Side-chain preferences of a minibinder against a Bacillales FeS cluster biogenesis protein

A surface that mixes aromatic and aliphatic side chains with charged groups and glycine-rich loops poses a twofold problem: a binder has to cover the nonpolar parts while offering partners to the polar groups it shields from water. The site considered here, on an FeS cluster biogenesis domain-containing protein from Bacillales, is such a surface. All structures and all changes in binding come from computation, not experiment.

The target sequence, which may be one domain of the protein, is: MSITLAIEPAFSIAYQRYAGFVPGDTLRLYVRTSGPGTGGMFYAIEKDEALTDDAVFEVEGLRFVIRPTDFWYFDGGQLSYNPLYGEYGFHFTNPRLDGN

The starting minibinder, of 89 residues, is: SLTAELAEEQHRNMAEFLRENDYDLSAEEKEAVAAAYGAAILAGEFSSSYFRWAGASLDLEILGRILRDFYRRERKKNPERFRRRLEIV

The predicted pose of the binder on its target:
């Protein structure tokens, strides 16, 4: 299964640098929420294995996977990195979520 | 009716999905989302985009629309709750 998601090369390279993942690793992108009133829906990345129905994106040696139940958040989006902000330079935009 | 029975089944499936998939929403929020999903099925909005999850089925297109609509509404009410950020670690 597949979705439309742009993962910039700089995102992958920076994530390897700051999170310590290396080429050959498989990483799951997924939606997280905190309890009401303290946080909201955001995304996270952790090491995991690819499953049969996952969307798969290979970028700069990392394999990013997304479960079908998380497609709603990532489809139509873009993951990018701004080096001016160091560890805080990771960004996600998605026009299907009203751009912000 | 068969449509009402399907909607009740789908409502249950969505509620179970929200309980088991790290959507740490309040019980009230989970019920509101599941009810909206079931109401969409009852209104005949179902699609052909089904995904089996834990022995149950979910309509991925309706699931996605309901969750995006919920996200947009709640984000307008409380923008800080739904900031898009990467959790490292």
């Amino acid at each position: 299964m597949s979705i439309t998601l742009a993962i910039e090369p700089a995102f992958s390279i920076a994530y390897q640098r700051y999170a310590g993942f290396v080429p050959g690793d498989t990483l799951r992108l997924y939606v997280r929420t905190s309890g009401p009133g303290t946080g909201g829906m955001f995304y996270a990345i952790e090491k995991d294995e690819a499953l049969t129905d996952d969307a798969v994106f290979e970028v700069e040696g990392l394999r990013f996977v997304i479960r079908p139940t998380d497609f709603w958040y990532f489809d139509g989006g873009q993951l990018s990195y701004n080096p001016l902000y160091g560890e805080y330079g990771f960004h996600f935009t998605n026009p299907r979520l009203d751009g912000n | 009716s068969l449509t009402a029975e399907l909607a009740e089944e789908q409502h249950r499936n969505m509620a179970e999905f929200l309980r088991e998939n790290d959507y740490d929403l309040s019980a009230e929020e989970k019920e509101a989302v599941a009810a909206a999903y079931g109401a969409a099925i009852l209104a005949g909005e179902f699609s052909s985009s089904y995904f089996r999850w834990a022995g149950a089925s979910l309509d991925l297109e309706i699931l996605g629309r309901i969750l995006r609509d919920f996200y947009r509404r709640e984000r307008k009410k409380n923008p800080e709750r739904f900031r898009r950020r990467l959790e490292i670690v």

In the starting model, the binder's fourth helix lies against target Trp72, and its C-terminal loop runs along the target strand bearing Met41 to Ile45. Each design in this ranked series is compared with its parent, the best design up to that point, and mutations are carried forward only where stated.

Design 1 is Arg68His/Arg83Val. Binder Arg68, in the fourth helix, rests on target Trp72, while Arg83, in the C-terminal loop, grazes target Met41 and Phe42. The modelled interface deteriorates. The variant cannot be placed reliably on the target, and the effects of the two mutations cannot be separated.

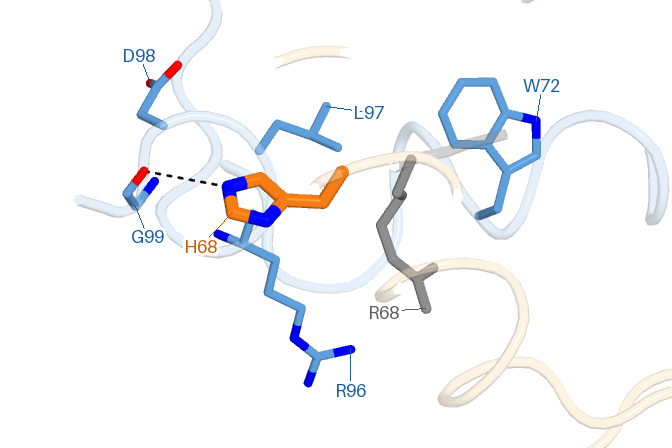
Arg68His beside target Trp72, Arg96 and Leu97, with the old side chain in gray, the new one in orange and target residues in blue. Each close-up shows one of several predicted models, with close polar atoms joined by dashes; the text counts only contacts that most of the models share.

Design 2, Leu25Val/Leu86Phe, alters two loops. Binder Leu25 brushes target Thr33 and Pro36, and Leu86 sits among target Tyr15, Tyr43, Ala44, Ile45 and Phe90. The modelled interface improves greatly, and this design becomes the parent. Phe86 lies against target Tyr88 and Phe90, Val25 makes no lasting contact, and binder Arg75 now reaches target Leu97 and Asp98, although some hydrogen bonds are lost elsewhere. Either aromatic packing or an indirect effect of valine could be responsible.

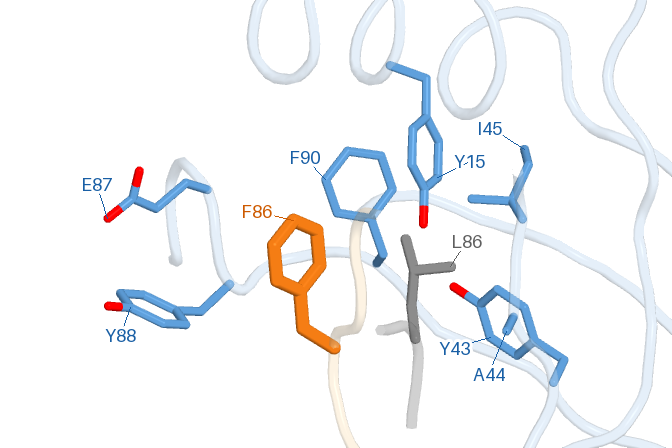
Leu86Phe among target Tyr15, Tyr43, Ile45, Tyr88 and Phe90.

Design 3 carries Leu58Phe, at a binder loop position that skims target Thr69. The result is a large deterioration of the modelled interface. Phe58 finds no stable partner, while binder Leu60 and Arg75 lose their packing on target Pro68 and Asp98, respectively. The effect may be indirect, since local contacts do not explain its size.

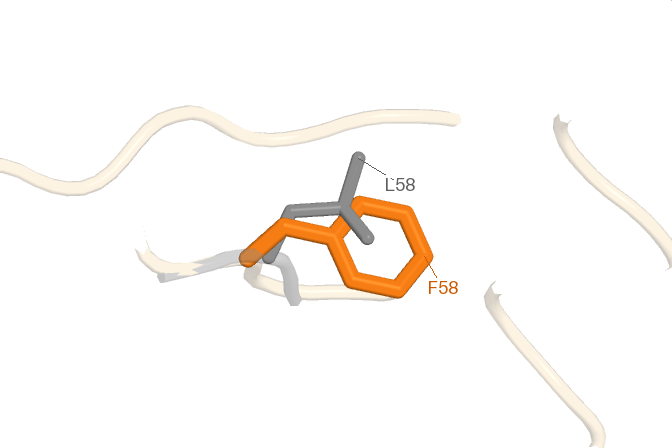
Leu58Phe, with the old binder overlaid on the new pose and no target residue near enough to draw.

Design 4, Arg72Glu/Arg75Leu, changes the fourth helix. Binder Arg72 hydrogen-bonds to the backbone of target Arg96; Arg75 does so to that of target Leu97 and forms a salt bridge with target Asp98. The modelled interface deteriorates sharply, and no dependable pose emerges. Removing both positive side chains and adding a carboxylate near Asp98 plausibly spoils the polar match.

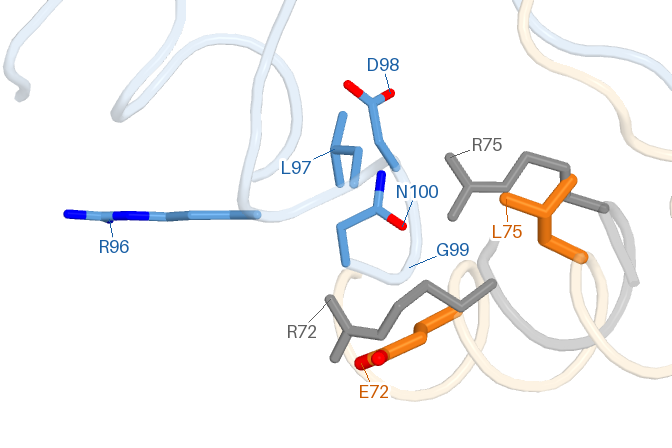
Arg72Glu/Arg75Leu alongside target residues Arg96 to Asn100.

In design 5, Arg68Tyr/Arg72Tyr, the first arginine lies on target Trp72 and Leu97, and the second meets target Arg96 and Gly99. Here the modelled interface deteriorates severely, leaving the binder's placement uncertain. Rigid, neutral rings may be poor substitutes for flexible cations, though neither mutation is tested alone.

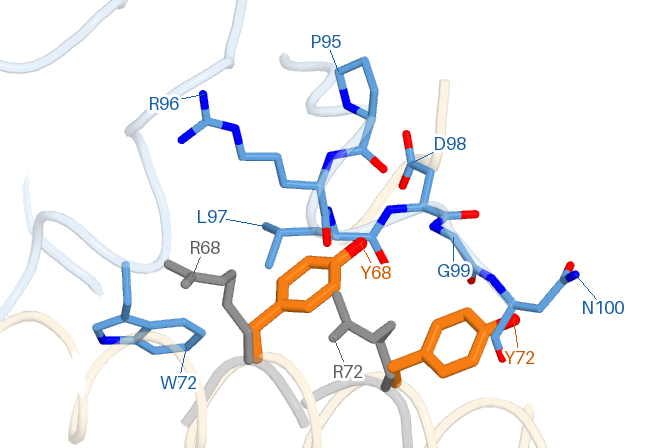
Arg68Tyr/Arg72Tyr, overlaid on the parent's pose, near target Trp72, Arg96, Leu97 and Gly99.

Design 6 is Leu67Arg/Arg85Leu. Binder Leu67 presses on target Trp72 from the fourth helix, and loop residue Arg85 has only glancing contact with target Phe42. The modelled interface deteriorates greatly. No trustworthy arrangement is obtained, but a charge in place of leucine's nonpolar packing is one possible cause.

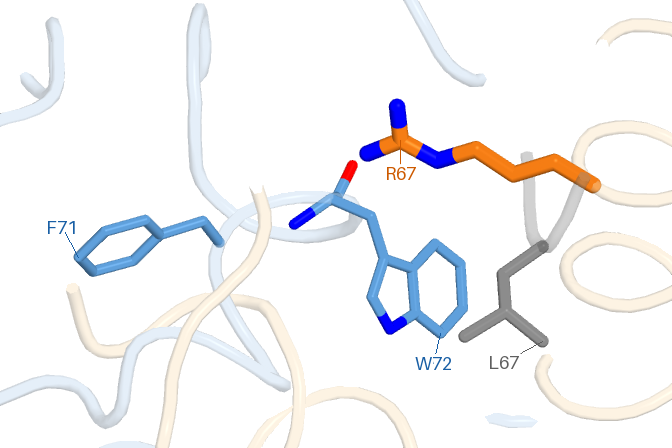
Leu67Arg, superimposed on the parent's pose, beside target Phe71 and Trp72.

Design 7 introduces Arg84His in the C-terminal loop, where arginine contacts target His91 and Phe92 and hydrogen-bonds to the latter's backbone. The modelled interface improves, and the mutation is kept. His84 hydrogen-bonds to target Tyr73 and Asp98 and nestles against Tyr73, Phe92 and Leu97, suggesting that a compact polar ring suits this mixed pocket. The pose also shifts: binder Phe17, Tyr23 and Leu60 give up contacts, while binder Tyr37 reaches target Met41, and binder Ile41 and Gly44 engage target Thr33.

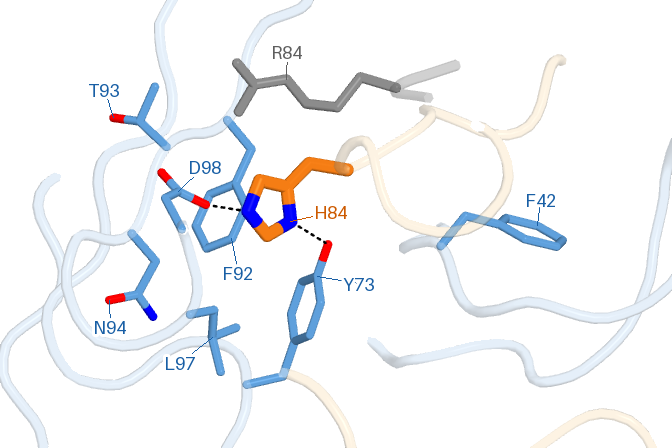
Arg84His with target Tyr73, Phe92, Leu97 and Asp98.

Design 8, Asp24Gly, removes a binder loop side chain that has no persistent target contact in the parent. The modelled interface is essentially unchanged. Glycine makes no steady contact either, consistent with a position outside the interface in this pose.

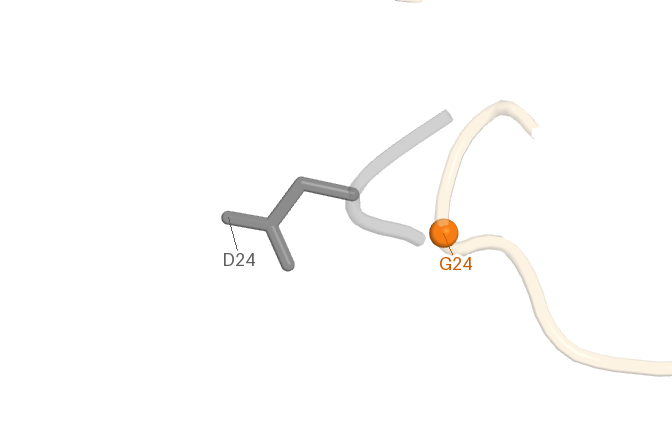
Asp24Gly, with no target residue close enough to be shown.

Design 9 makes the mutation His84Ile, replacing the ring that bonds to target Tyr73 and Asp98. A steep deterioration of the modelled interface follows. Isoleucine touches target Tyr43 and Phe92, and the pose shifts, undoing the contacts gained by binder Tyr37, Ile41 and Gly44. Nonpolar packing apparently cannot replace histidine's hydrogen bonds.

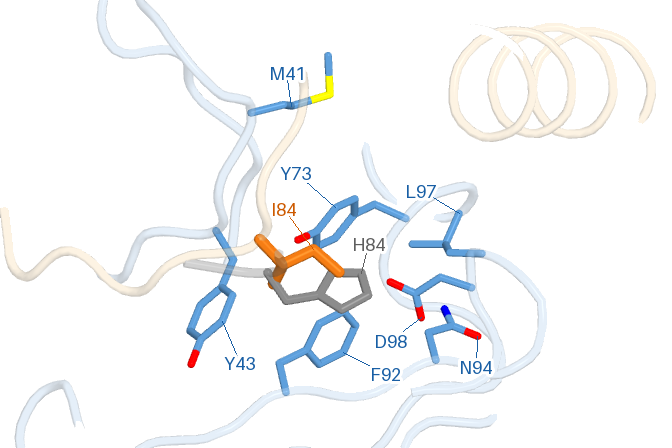
His84Ile amid target Tyr43, Tyr73, Phe92 and Asp98.

Design 10, Phe46Asn, concerns a binder loop residue lying against target Val31, Thr33, Met41 and Trp72. The modelled interface holds roughly steady. Asn46 contacts target Tyr30, and binder Gly44, Ser47 and Ser48 form new hydrogen bonds to the target. These may offset the lost aromatic packing and the broken salt bridge between binder Glu45 and target Arg28.

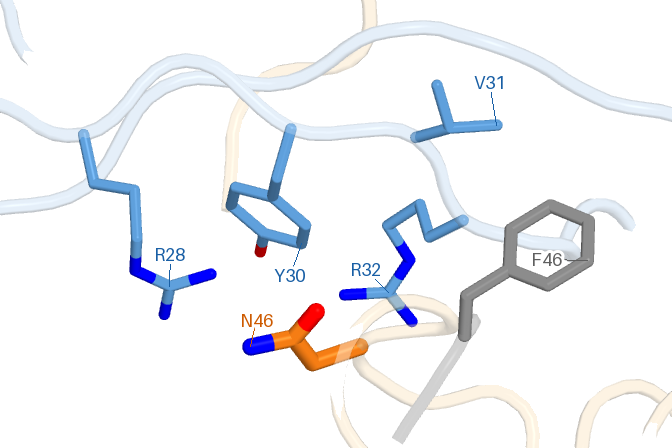
Phe46Asn near target Arg28, Tyr30, Val31 and Arg32, with the old binder overlaid on the new pose.

Design 11 carries Arg81Thr. This binder loop arginine contacts target Thr38 and Gly40 and shares a backbone hydrogen bond with target Met41. Little changes overall in the modelled interface. Threonine only skirts these residues, but new packing of binder Arg75 on target Asp98 and binder Phe86 on target Ala44 may compensate.

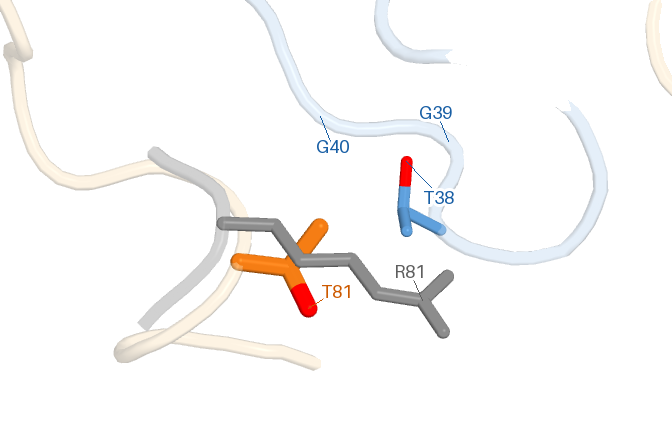
Arg81Thr next to target Thr38, Gly39 and Gly40.

Design 12, His84Arg/Phe86Leu, restores two starting residues. In the parent, His84 bonds to target Tyr73 and Asp98, and Phe86 contacts target Tyr15, Tyr43, Ile45 and Phe90. The modelled interface deteriorates. Leu86 keeps those partners and adds target Ala44, whereas Arg84 forms a salt bridge with Asp98 but loses Tyr73, making position 84 the likelier cause.

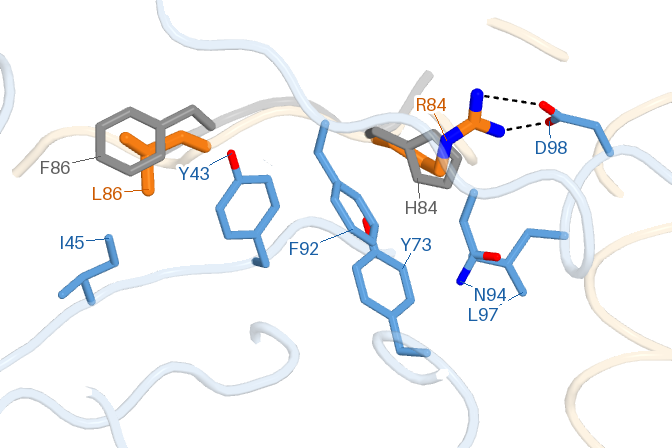
His84Arg/Phe86Leu with target Tyr43, Ile45, Tyr73, Phe92 and Asp98.

Design 13 is Arg75Ile, at a fourth-helix position that in this parent only lightly meets target Leu97 and Asp98. With isoleucine, the modelled interface deteriorates. The new side chain merely brushes Leu97, so even a loosely placed positive charge near Asp98 may be useful.

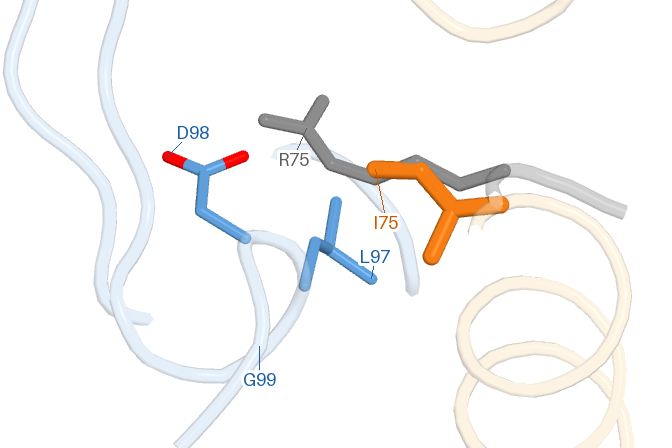
Arg75Ile beside target Leu97, Asp98 and Gly99.

Design 14, Val25Leu/His84Arg, replaces a loop valine with no steady target partner and the histidine that engages target Tyr73 and Asp98. The modelled interface deteriorates greatly. Leu25 grazes target Met41, Arg84 pairs with Asp98, and the pose shifts, breaking contacts made by binder Tyr37, Ile41 and Gly44. Design 12 also has Arg84 but retains Val25 and loses less, hinting that valine helps indirectly, although the two also differ at position 86.

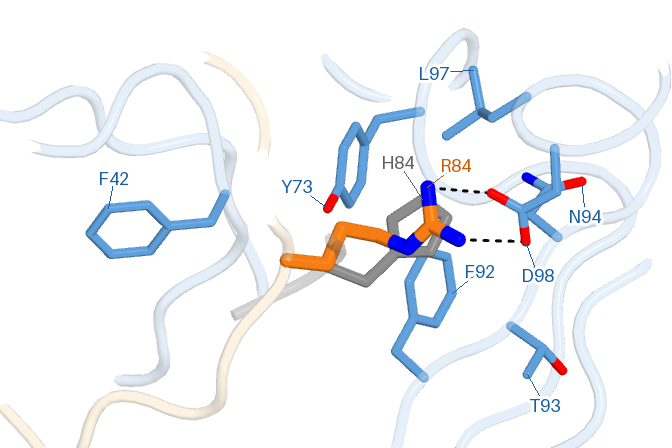
His84Arg near target Tyr73, Phe92, Leu97 and Asp98.

Design 15 places Ser48Tyr in the binder's third helix, where serine makes marginal contact with target Thr69. The modelled interface is about as good as before. Tyr48 settles on Thr69 while binder Phe51 leaves it, so one ring seems simply to stand in for another.

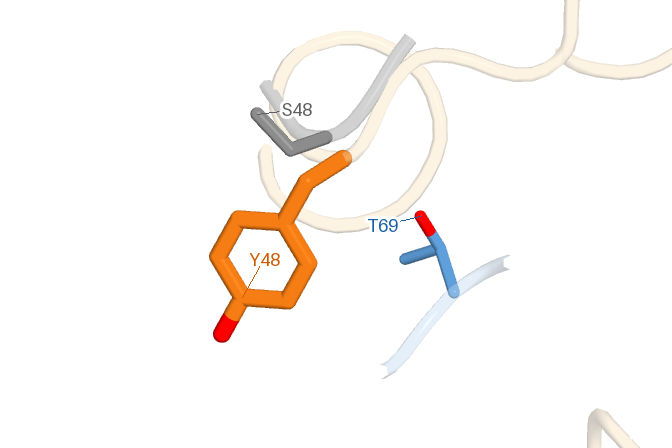
Ser48Tyr beside target Thr69.

Design 16 makes Phe86Leu alone, where the ring meets target Tyr15, Tyr43, Ile45 and Phe90. The modelled interface improves, giving a new parent. Leu86 fits against target Tyr43, Ala44, Ile45 and Phe90, while binder Lys76 and Ile88 gain contacts with target Asn100 and Tyr18, respectively. Leucine appears the better shape, at least alongside His84, which also points toward Val25 as the source of the gain in design 2.

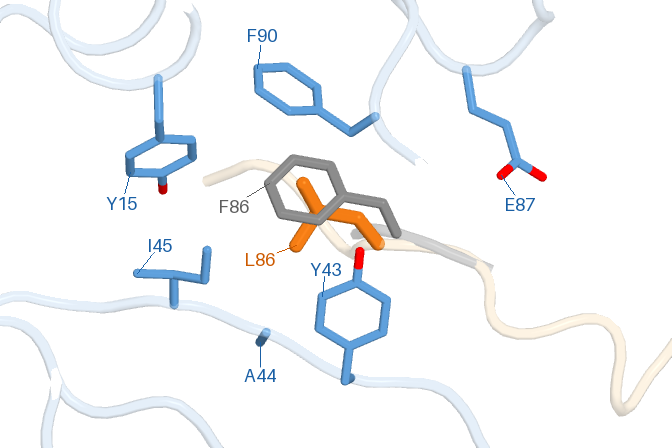
Phe86Leu among target Tyr15, Tyr43, Ala44, Ile45 and Phe90.

Design 17, Arg75Phe, replaces an arginine that now forms a salt bridge with target Asp98. Relative to the parent, the modelled interface deteriorates. Phe75 rests on target Gly99 instead, and binder Lys76 loses target Asn100. As with isoleucine, a nonpolar group seems a poor partner for this acidic stretch.

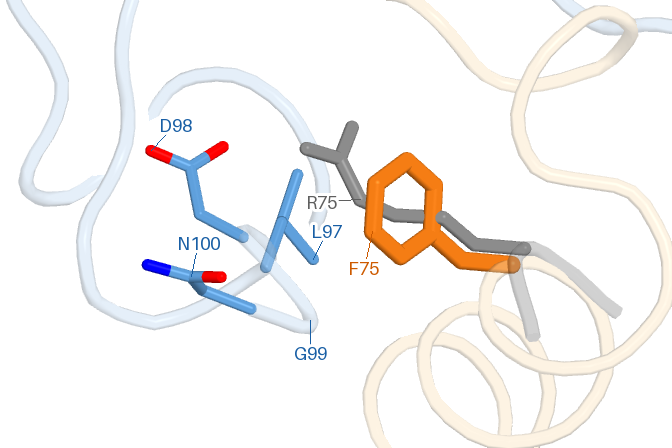
Arg75Phe alongside target residues Leu97 to Asn100.

Design 18 is Tyr71Phe/His84Arg. Binder Tyr71, in the fourth helix, lies among target Met41, Trp72, Tyr73 and Leu97, and His84 bonds to target Tyr73 and Asp98. The modelled interface deteriorates sharply. Phe71 loses Met41, Arg84 exchanges histidine's hydrogen bonds for a salt bridge to Asp98, and the binder's second helix loses contacts as the pose shifts. Arg84 probably contributes, so the value of the tyrosine hydroxyl remains unresolved.

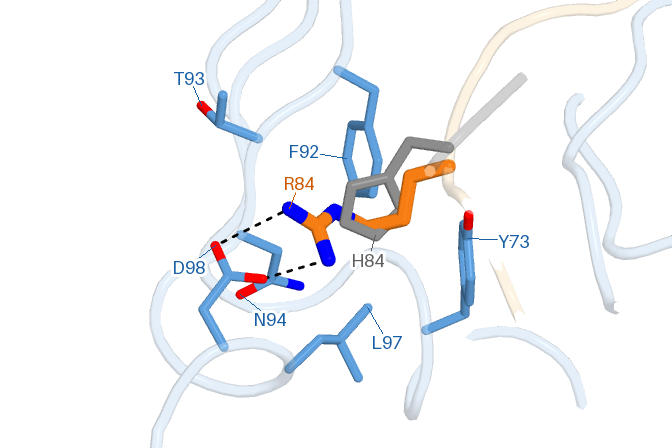
His84Arg with target Tyr73, Phe92, Asn94, Leu97 and Asp98.

Design 19 carries Leu60Lys, at a fourth-helix position just within reach of target Pro68. The modelled interface shows no appreciable change. Lysine has no regular target partner, and its charge can presumably remain in water.

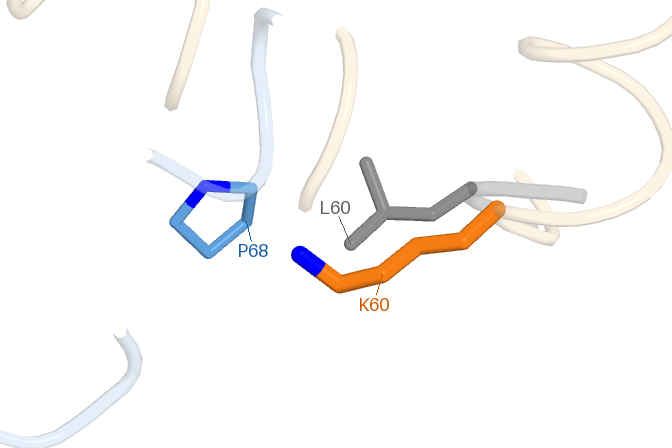
Leu60Lys near target Pro68.

The best design overall is design 16, which differs from the start by Leu25Val/Arg84His. Its interface is predicted with confidence and is greatly improved over the starting model. Its sequence is: SLTAELAEEQHRNMAEFLRENDYDVSAEEKEAVAAAYGAAILAGEFSSSYFRWAGASLDLEILGRILRDFYRRERKKNPERFRHRLEIV

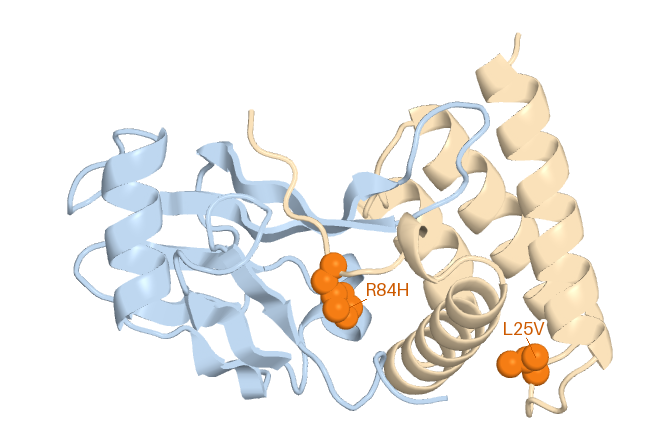
The final complex, with the target in pale blue, the binder in pale orange and side chains that differ from the start as orange spheres.

Against this target, the predictions favor a binder whose C-terminal loop pairs with the backbone of target Met41 and Tyr43. That loop is best served by histidine at position 84, hydrogen-bonding to target Tyr73 and Asp98, rather than arginine or isoleucine, and, alongside it, by leucine rather than phenylalanine at 86 in the hydrophobic patch around target Ile45 and Phe90. Valine seems preferable at binder position 25, although direct contacts do not explain why.

On the fourth helix, the predictions favor arginine at 75, near target Asp98, over nonpolar residues. They also support keeping binder Leu67, Arg68 and Tyr71 against target Trp72, and Arg72 beside target Leu97, though these positions are changed only in paired mutations. Charge at 67, rings at 68, an acid or ring at 72, and phenylalanine at 58 all occur in poorer models and are best avoided. Binder positions 24, 46, 48, 60 and 81 each accept the one substitution tried with little predicted effect on binding.